# Fitting an antibody to an HPr domain

How do you grip a surface that is charged in one place and greasy in the next? Our target, an HPr domain-containing protein from Lachnospiraceae, offers exposed aspartates on its strands and a neighbouring loop, with helical leucines and an arginine alongside. A binder has to strip water from these groups and give each something suitable in return.

The target sequence is: MGVKVLLDSVEKVRDFIDITRSAPYDIDLISGRNTYLDAKSLLGVLSCDCRKPLLLDVHAELEERAEFMSRIEKYVVA

We start from this antibody Fv: VH: QVQLQQSGAELMKPGASVKISCKATGYTFTNYKMAWVKQRPGHGLEWIGEIYPRRGYVNYNEKFKGKATFTADTSSNTAYMQLSSLTSEDSAVYYCARRSRSTSALEYWGQGTTLTVSS VL: DIQMTQTTSSLSASLGDRVTISCRASQDVYSSVNWYQQKPDGTVKLLIYYAKDLQSGVPSRFSGSGSGTDYSLTISNLEQEDIATYFCQQSDLLPYTFGGGTKLEIK

Predicted complex (target, then binder):
Amino acid sequence: MGVKVLLDSVEKVRDFIDITRSAPYDIDLISGRNTYLDAKSLLGVLSCDCRKPLLLDVHAELEERAEFMSRIEKYVVA
Amino acid sequence: QVQLQQSGAELMKPGASVKISCKATGYTFTNYKMAWVKQRPGHGLEWIGEIYPRRGYVNYNEKFKGKATFTADTSSNTAYMQLSSLTSEDSAVYYCARRSRSTSALEYWGQGTTLTVSS
Amino acid sequence: DIQMTQTTSSLSASLGDRVTISCRASQDVYSSVNWYQQKPDGTVKLLIYYAKDLQSGVPSRFSGSGSGTDYSLTISNLEQEDIATYFCQQSDLLPYTFGGGTKLEIK
């Protein structure tokens, strides 16, 4: 079950990247079938249509995933 | 010990297809993305793209869309790159490389597979 | 695509020298720059990631620096085993791209 985030400003993208780059695991943003954006890539995330929510895929075990999700809660959308 | 063992050198004719393998040992294959890199003399290194074996996610360099196709067999811990419609421009050494989970760097590289396409 | 430029294609130096290899990106890559060593036999190793962080197992005589568009790799106390070609790579924007390489020779 995927979680969606909204990163609809350059400031939000920069703050989000500060969090993702600190993680010792891969984090992807899904923008289509079988393709992905590296959530640690500032230019990559800025190149997407950030006015729309992006599906988040955190490649971590339950404890680390829960910690990460708490840090990015303010970007999460229903 | 992380090891990426690539299939052997290939001599192919124009128009054919070839499939290069990259067998991974010493780590959990599905946890890491695998990149493919092309090296021709005088052209340096080119990133072809990558595959995430757990999800089947792929990213291709646009230059290689339609030329390269990535697959992964999680039961044999082997990544594959197929090159279609071969031309002399495809003659190169091809590397697989395991991408870091924490960075985008290519941490471990295979030994390379030499492909020669001769008319 | 982001172009990575290594203007020096080959470099000759003496054992024990300090050598600096430069790399310029066509736009800011926010320190997402990696450095690789390719030995004459084709073996490739990661040296530096995120512009300045040393990969595990790499000798401390290797170091990286830079920000924005200008990055460099420094090899202090040059050794015979450092004969290789060195490539920078940006990994912030797809497609990831490499510099043209700098071949290091020991005179």

The structures and binding effects we discuss are all computational predictions, with no experimental measurements behind them.

Binder residues carry H: for the heavy chain or L: for the light chain, and unprefixed residues belong to the target. Numbering runs sequentially along each chain, rather than by an antibody convention. Each design makes one edit to the baseline, the best design so far.

## H:Arg55 to Lys

We begin in CDR-H2 with H:Arg55 to Lys, and predicted binding is essentially unchanged. The arginine forms a salt bridge with Asp57 on a target strand, and so does the lysine. Either positive group seems adequate here. We keep the starting baseline.

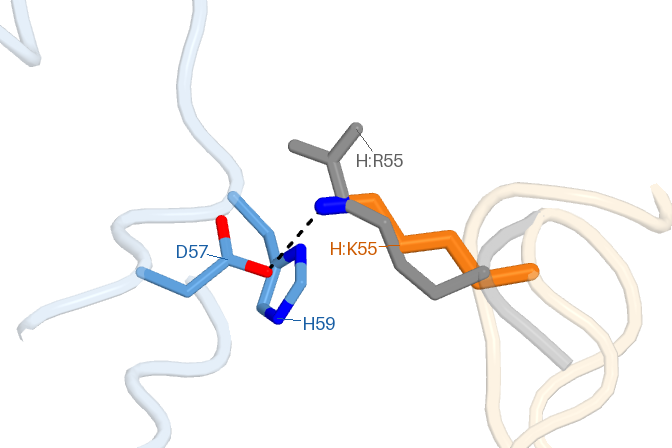
H:Arg55 to Lys beside Asp57 and His59, with the old side chain in gray, the new one in orange and target residues in blue. Here and below, any dashes link polar atoms that lie close in one sampled model; the text goes by what most predictions agree on, which may be fewer bonds.

## H:Asn59 to Phe

Further along CDR-H2, H:Asn59 to Phe ranks worse. The asparagine rests against Tyr36 and hydrogen bonds to its backbone. Phenylalanine is larger and cannot make that bond, which may explain the result, but the variant has no reliable modelled pose to check. The asparagine stays.

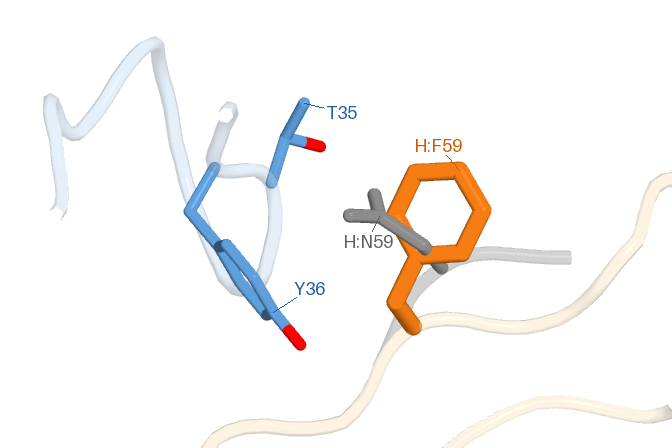
H:Asn59 to Phe, shown with Thr35 and Tyr36.

## H:Ser102 to Asn

With H:Ser102 to Asn, in CDR-H3, predicted affinity is lower. The serine sits against Pro24, and its backbone hydrogen bonds to Lys40. Perhaps a bigger side chain disturbs this close approach, though the new complex is too uncertain to tell us. We retain serine.

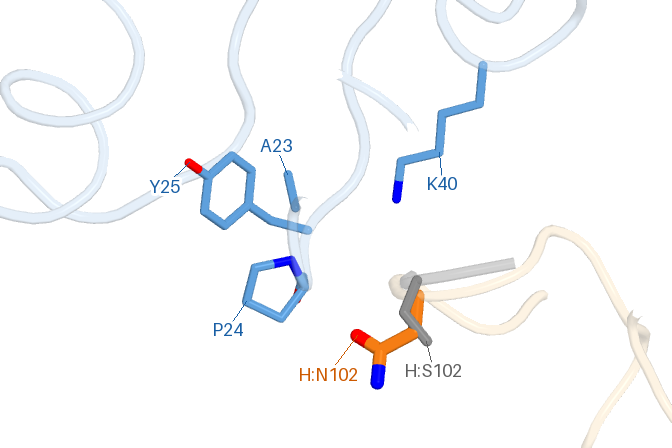
H:Ser102 to Asn, shown with Ala23, Pro24, Tyr25 and Lys40.

## H:Asn59 to Tyr

H:Asn59 to Tyr reduces predicted binding and is set aside. Tyrosine brings a hydroxyl, but at the far end of a ring, poorly placed to replace the asparagine's bond to the Tyr36 backbone. Again we have no dependable pose. Together, the two aromatic edits suggest that this spot prefers a compact polar group.

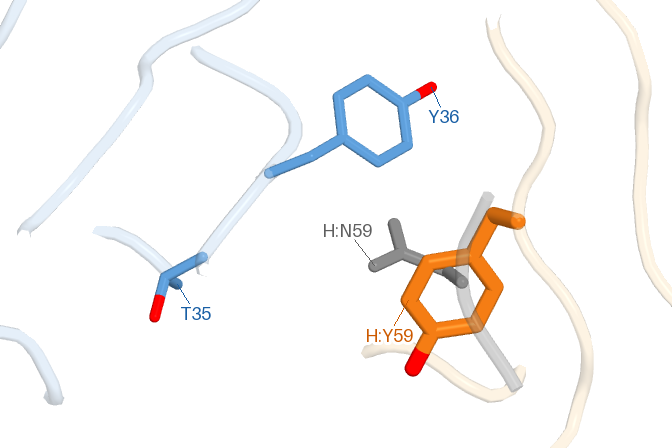
H:Asn59 to Tyr, shown with Thr35 and Tyr36.

## H:Ser102 to Asp

Next comes H:Ser102 to Asp, which ranks worse than the baseline. You might expect a carboxylate to welcome nearby Lys40, but the serine's bond to that residue uses its backbone. The variant cannot be placed with confidence, so extra bulk beside Pro24 remains only a possible cause. Serine stays.

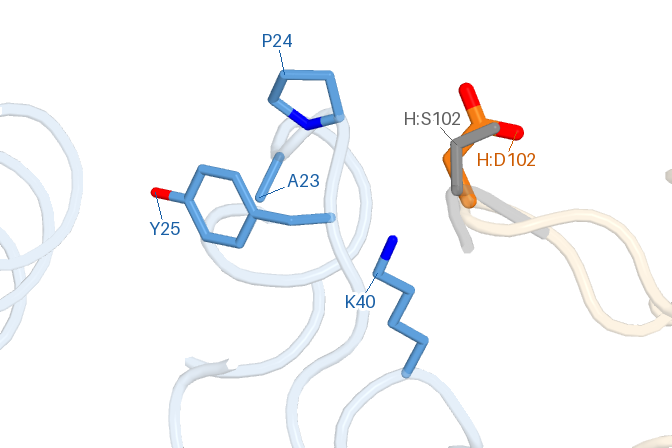
H:Ser102 to Asp, shown with Ala23, Pro24, Tyr25 and Lys40.

## L:Asp92 to Glu

In CDR-L3, L:Asp92 to Glu improves predicted binding. The aspartate forms a salt bridge with Arg21, lies against Ser41 and Leu43, and hydrogen bonds to the backbone of Leu42 and Leu43. Glutamate preserves all this, along with a bond from its own backbone to Ser41, while giving up a further hydrogen bond to that serine.

Why would that help? The contacts alone don't say, but the extra methylene may let the carboxylate settle more comfortably against the backbone NH groups of the helix. This design becomes the baseline.

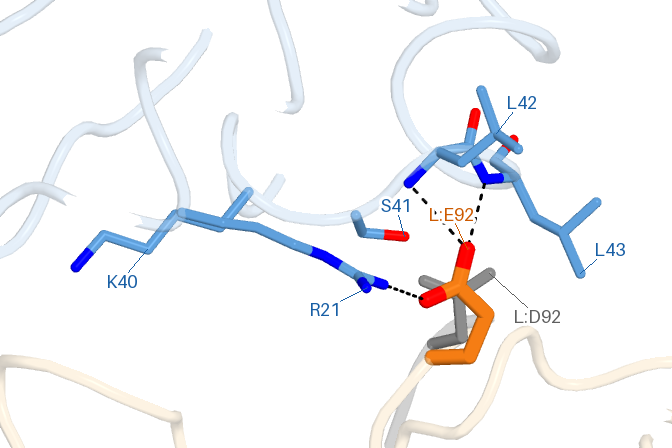
L:Asp92 to Glu, shown with Arg21, Lys40, Ser41, Leu42 and Leu43.

## L:Tyr30 to Ile

Changing L:Tyr30 to Ile in CDR-L1 leaves predicted affinity about level. Both side chains cover Leu42 and Leu43, although the tyrosine's backbone hydrogen bond to Arg21 disappears with isoleucine. Nonpolar surface appears to matter more here than the ring itself. The baseline keeps its tyrosine.

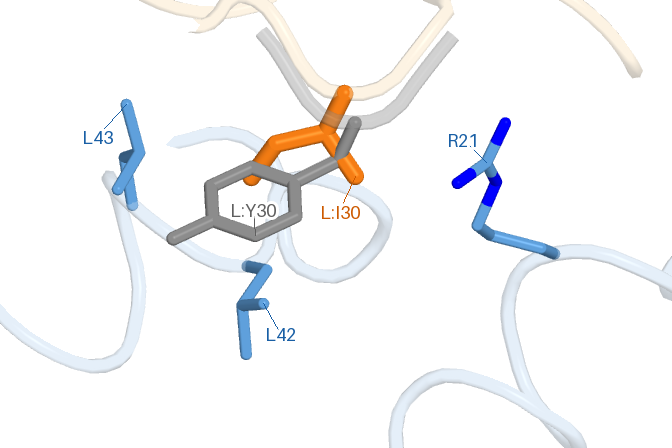
L:Tyr30 to Ile, shown with Arg21, Leu42 and Leu43.

## H:Arg99 to Ser

Back in CDR-H3, H:Arg99 to Ser ranks far worse. The arginine makes a salt bridge with Asp38, and serine has neither the charge nor the reach to replace it. No convincing pose emerges for the variant. We infer that this pairing is an anchor, and we keep it.

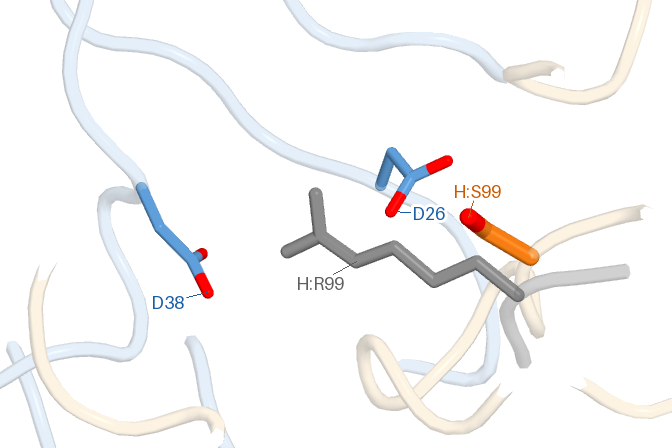
H:Arg99 to Ser, shown with Asp26 and Asp38.

## H:Tyr52 to Phe

Predicted affinity is higher with H:Tyr52 to Phe, in CDR-H2. The tyrosine both leans on His59 and hydrogen bonds to it. Phenylalanine keeps the ring contact without the bond, and H:Arg55 now also settles against His59. Plausibly the hydroxyl's bond does not repay the cost of taking it out of water. We carry phenylalanine forward, together with L:Glu92.

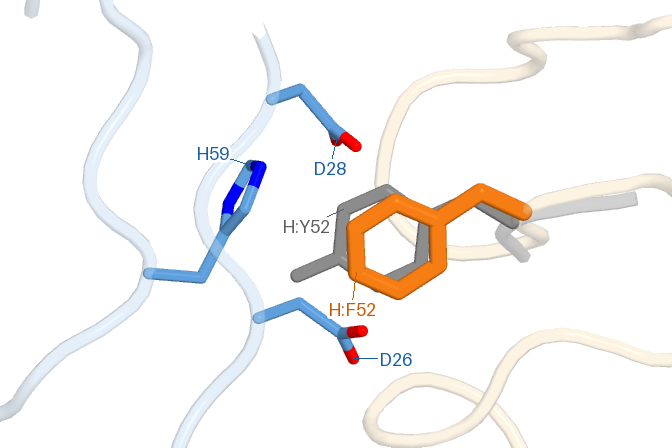
H:Tyr52 to Phe, shown with Asp26, Asp28 and His59.

## H:Glu107 to Asp

H:Glu107 to Asp shortens a CDR-H3 side chain, and predicted binding is reduced. Neither residue makes a persistent contact with the target, so the interface offers no explanation. An effect on the loop's own shape is conceivable. Glutamate remains.

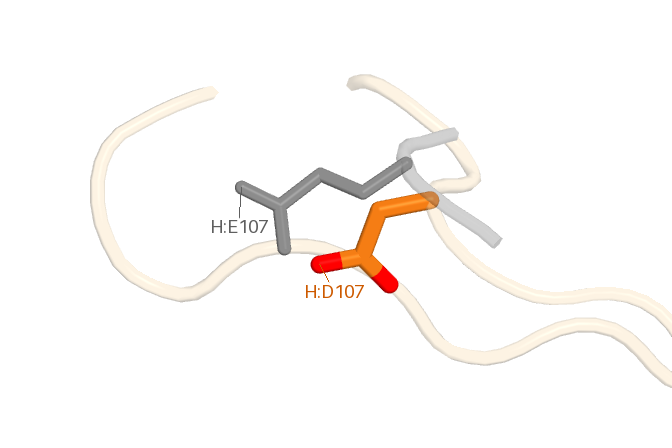
H:Glu107 to Asp, with no target residue close enough to be drawn.

## H:Arg54 to Glu

Reversing a charge in CDR-H2, H:Arg54 to Glu ranks about the same. Arginine and glutamate each only graze His59. This position probably lies too far toward the rim for its charge to matter much, and the baseline stands.

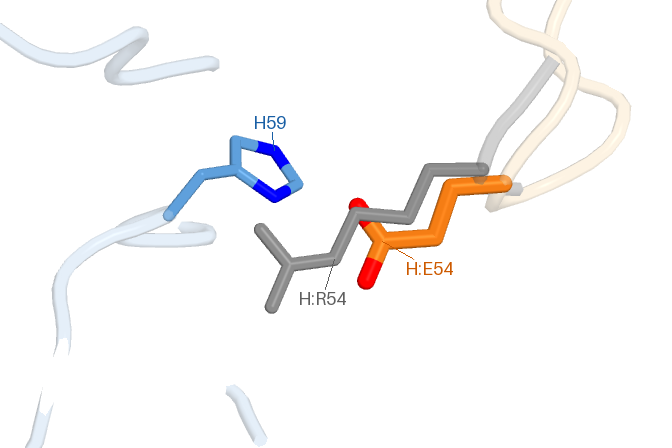
H:Arg54 to Glu, shown with His59.

## H:Lys33 to Asn

In CDR-H1, H:Lys33 to Asn makes predicted affinity much lower. In the baseline, the lysine lies along Asp26 and forms a salt bridge with Asp28. The variant has no trustworthy pose, but a short, neutral amide would presumably leave this acidic patch without its countercharge. We keep lysine.

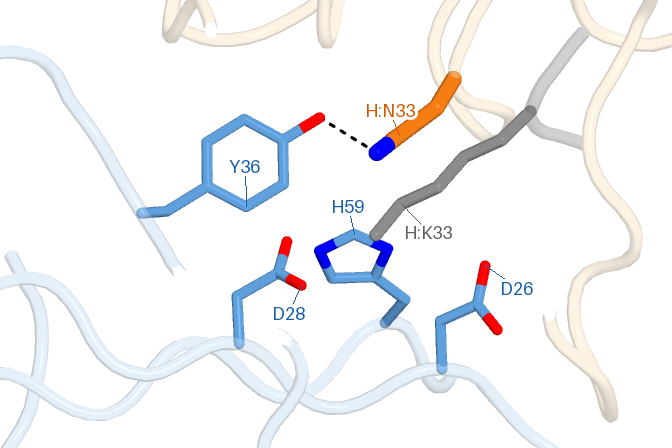
H:Lys33 to Asn, shown with Asp26, Asp28, Tyr36 and His59.

## L:Leu94 to Ile

The CDR-L3 edit L:Leu94 to Ile ranks better. Leucine just brushes Leu37, and isoleucine has no lasting target contact, so direct interactions don't account for the gain. Branching closer to the backbone might steady the loop that carries L:Glu92, though that is conjecture. Isoleucine joins the baseline.

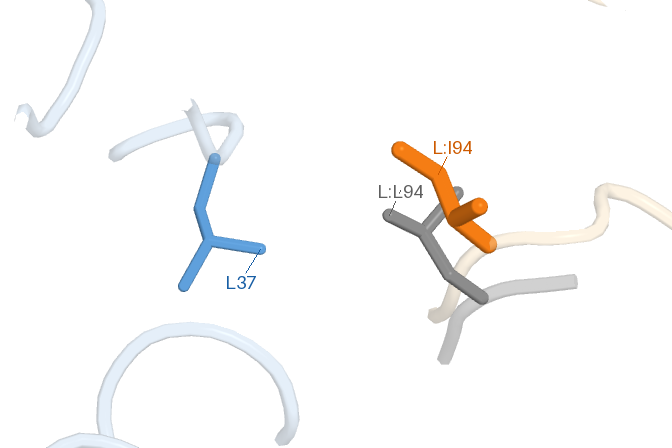
L:Leu94 to Ile, shown with Leu37.

## H:Phe52 to Ile

With H:Phe52 to Ile, predicted binding is reduced. Where phenylalanine meets His59, isoleucine touches Tyr36 instead, and H:Tyr57 loses its hydrogen bond to Asp57. Being nonpolar is apparently not enough: a flat ring seems to suit the histidine and help organize neighbouring contacts. Phenylalanine stays.

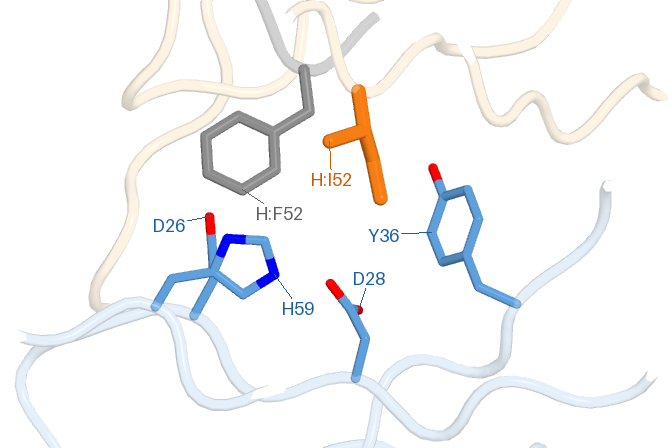
H:Phe52 to Ile, shown with Asp26, Asp28, Tyr36 and His59.

## L:Leu93 to Trp

L:Leu93 to Trp, in CDR-L3, ranks worse. Leucine nestles against Leu43, while tryptophan spreads over Leu37, Leu43, Gly44 and Ser47. So a broader footprint need not help. The large ring may strain the fit or shield polar groups without satisfying them, though the contacts don't settle this. We retain leucine.

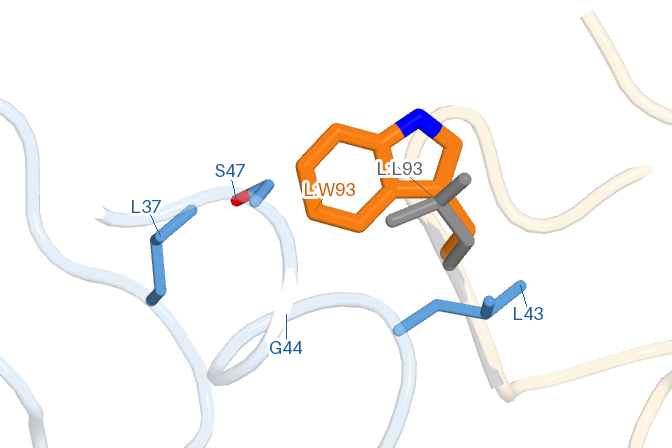
L:Leu93 to Trp, shown with Leu37, Leu43, Gly44 and Ser47.

## H:Lys33 to Tyr

For H:Lys33 to Tyr, predicted binding is sharply reduced. In this baseline, lysine forms salt bridges with both Asp26 and Asp28, and the tyrosine variant yields no credible pose. A small neutral residue and a large one have now fared alike, pointing to the lost positive charge as the likely cause. Lysine remains.

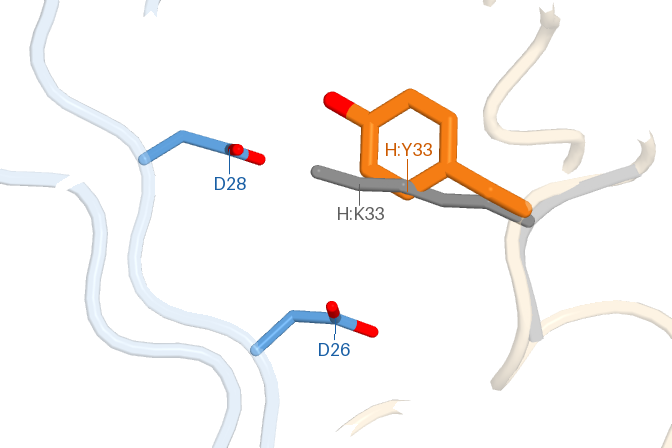
H:Lys33 to Tyr, with the variant laid onto the earlier design's pose beside Asp26 and Asp28.

## H:Ser102 to Asp on the current baseline

We revisit H:Ser102 to Asp, and predicted affinity is again lower. This time we have a pose to inspect. The serine's backbone hydrogen bond to Lys40 is gone, and aspartate touches Pro24 instead. Elsewhere, H:Tyr57 gains contact with Asn34, and H:Val58 forms a backbone-to-backbone hydrogen bond with it.

Those gains evidently don't compensate. A larger side chain displacing the loop from Lys40 would fit the results for both asparagine and aspartate. We keep serine.

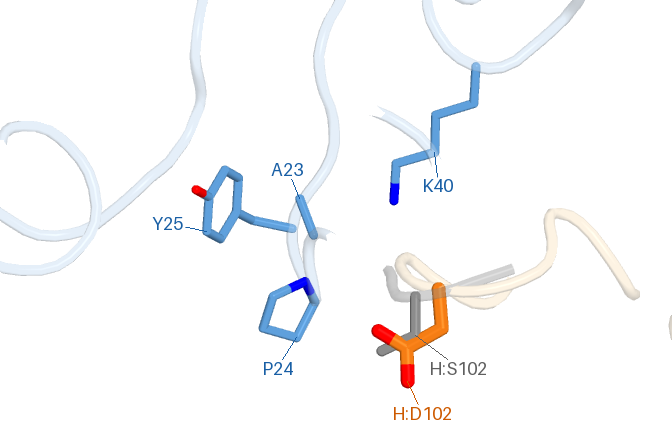
H:Ser102 to Asp on the current baseline, shown with Ala23, Pro24, Tyr25 and Lys40.

## The resulting design

The best design combines L:Asp92 to Glu, H:Tyr52 to Phe and L:Leu94 to Ile. It ranks far better than the start, and its predicted interface is moderately confident.

Its sequence is: VH: QVQLQQSGAELMKPGASVKISCKATGYTFTNYKMAWVKQRPGHGLEWIGEIFPRRGYVNYNEKFKGKATFTADTSSNTAYMQLSSLTSEDSAVYYCARRSRSTSALEYWGQGTTLTVSS VL: DIQMTQTTSSLSASLGDRVTISCRASQDVYSSVNWYQQKPDGTVKLLIYYAKDLQSGVPSRFSGSGSGTDYSLTISNLEQEDIATYFCQQSELIPYTFGGGTKLEIK

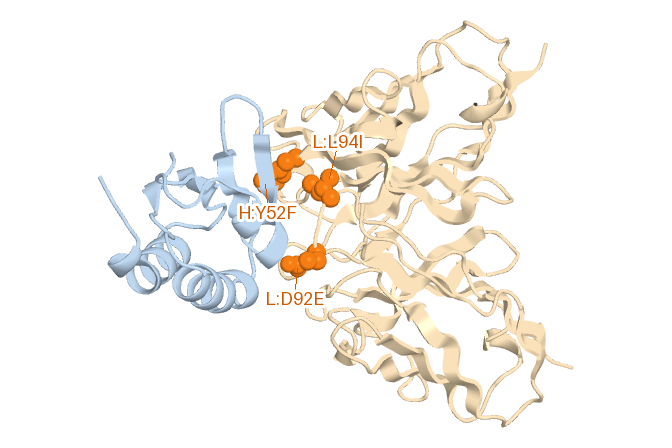
The whole final complex, with the target in pale blue, the binder in pale orange and the side chains that differ from the start as orange spheres.

## What this target wants

Above all, the predictions favor positive side chains reaching the target's aspartates: H:Lys33 for Asp26 and Asp28, and H:Arg99 for Asp38. Neutral replacements there bring the largest predicted losses. Opposite Asp57, either arginine or lysine serves at H:55, with H:Tyr57 adding a hydrogen bond.

Against His59, the preference is for a plain aromatic ring, H:Phe52. At the helix carrying Leu42 and Leu43, it is for L:Glu92, whose backbone-directed hydrogen bonds persist in the final model even though its salt bridge with Arg21 does not. Those leucines also take nonpolar cover, from tyrosine or isoleucine at L:30 and from the modestly sized L:Leu93. Near Lys40, small H:Ser102 is favored, probably because it lets the backbone approach.

The predictions argue against aromatic rings at H:59, asparagine or aspartate at H:102, isoleucine at H:52 and tryptophan at L:93. They also favor L:Ile94 and H:Glu107, for reasons the contacts don't reveal. So pair the aspartates first, preserve the close backbone contacts, and choose nonpolar side chains for their fit rather than their size.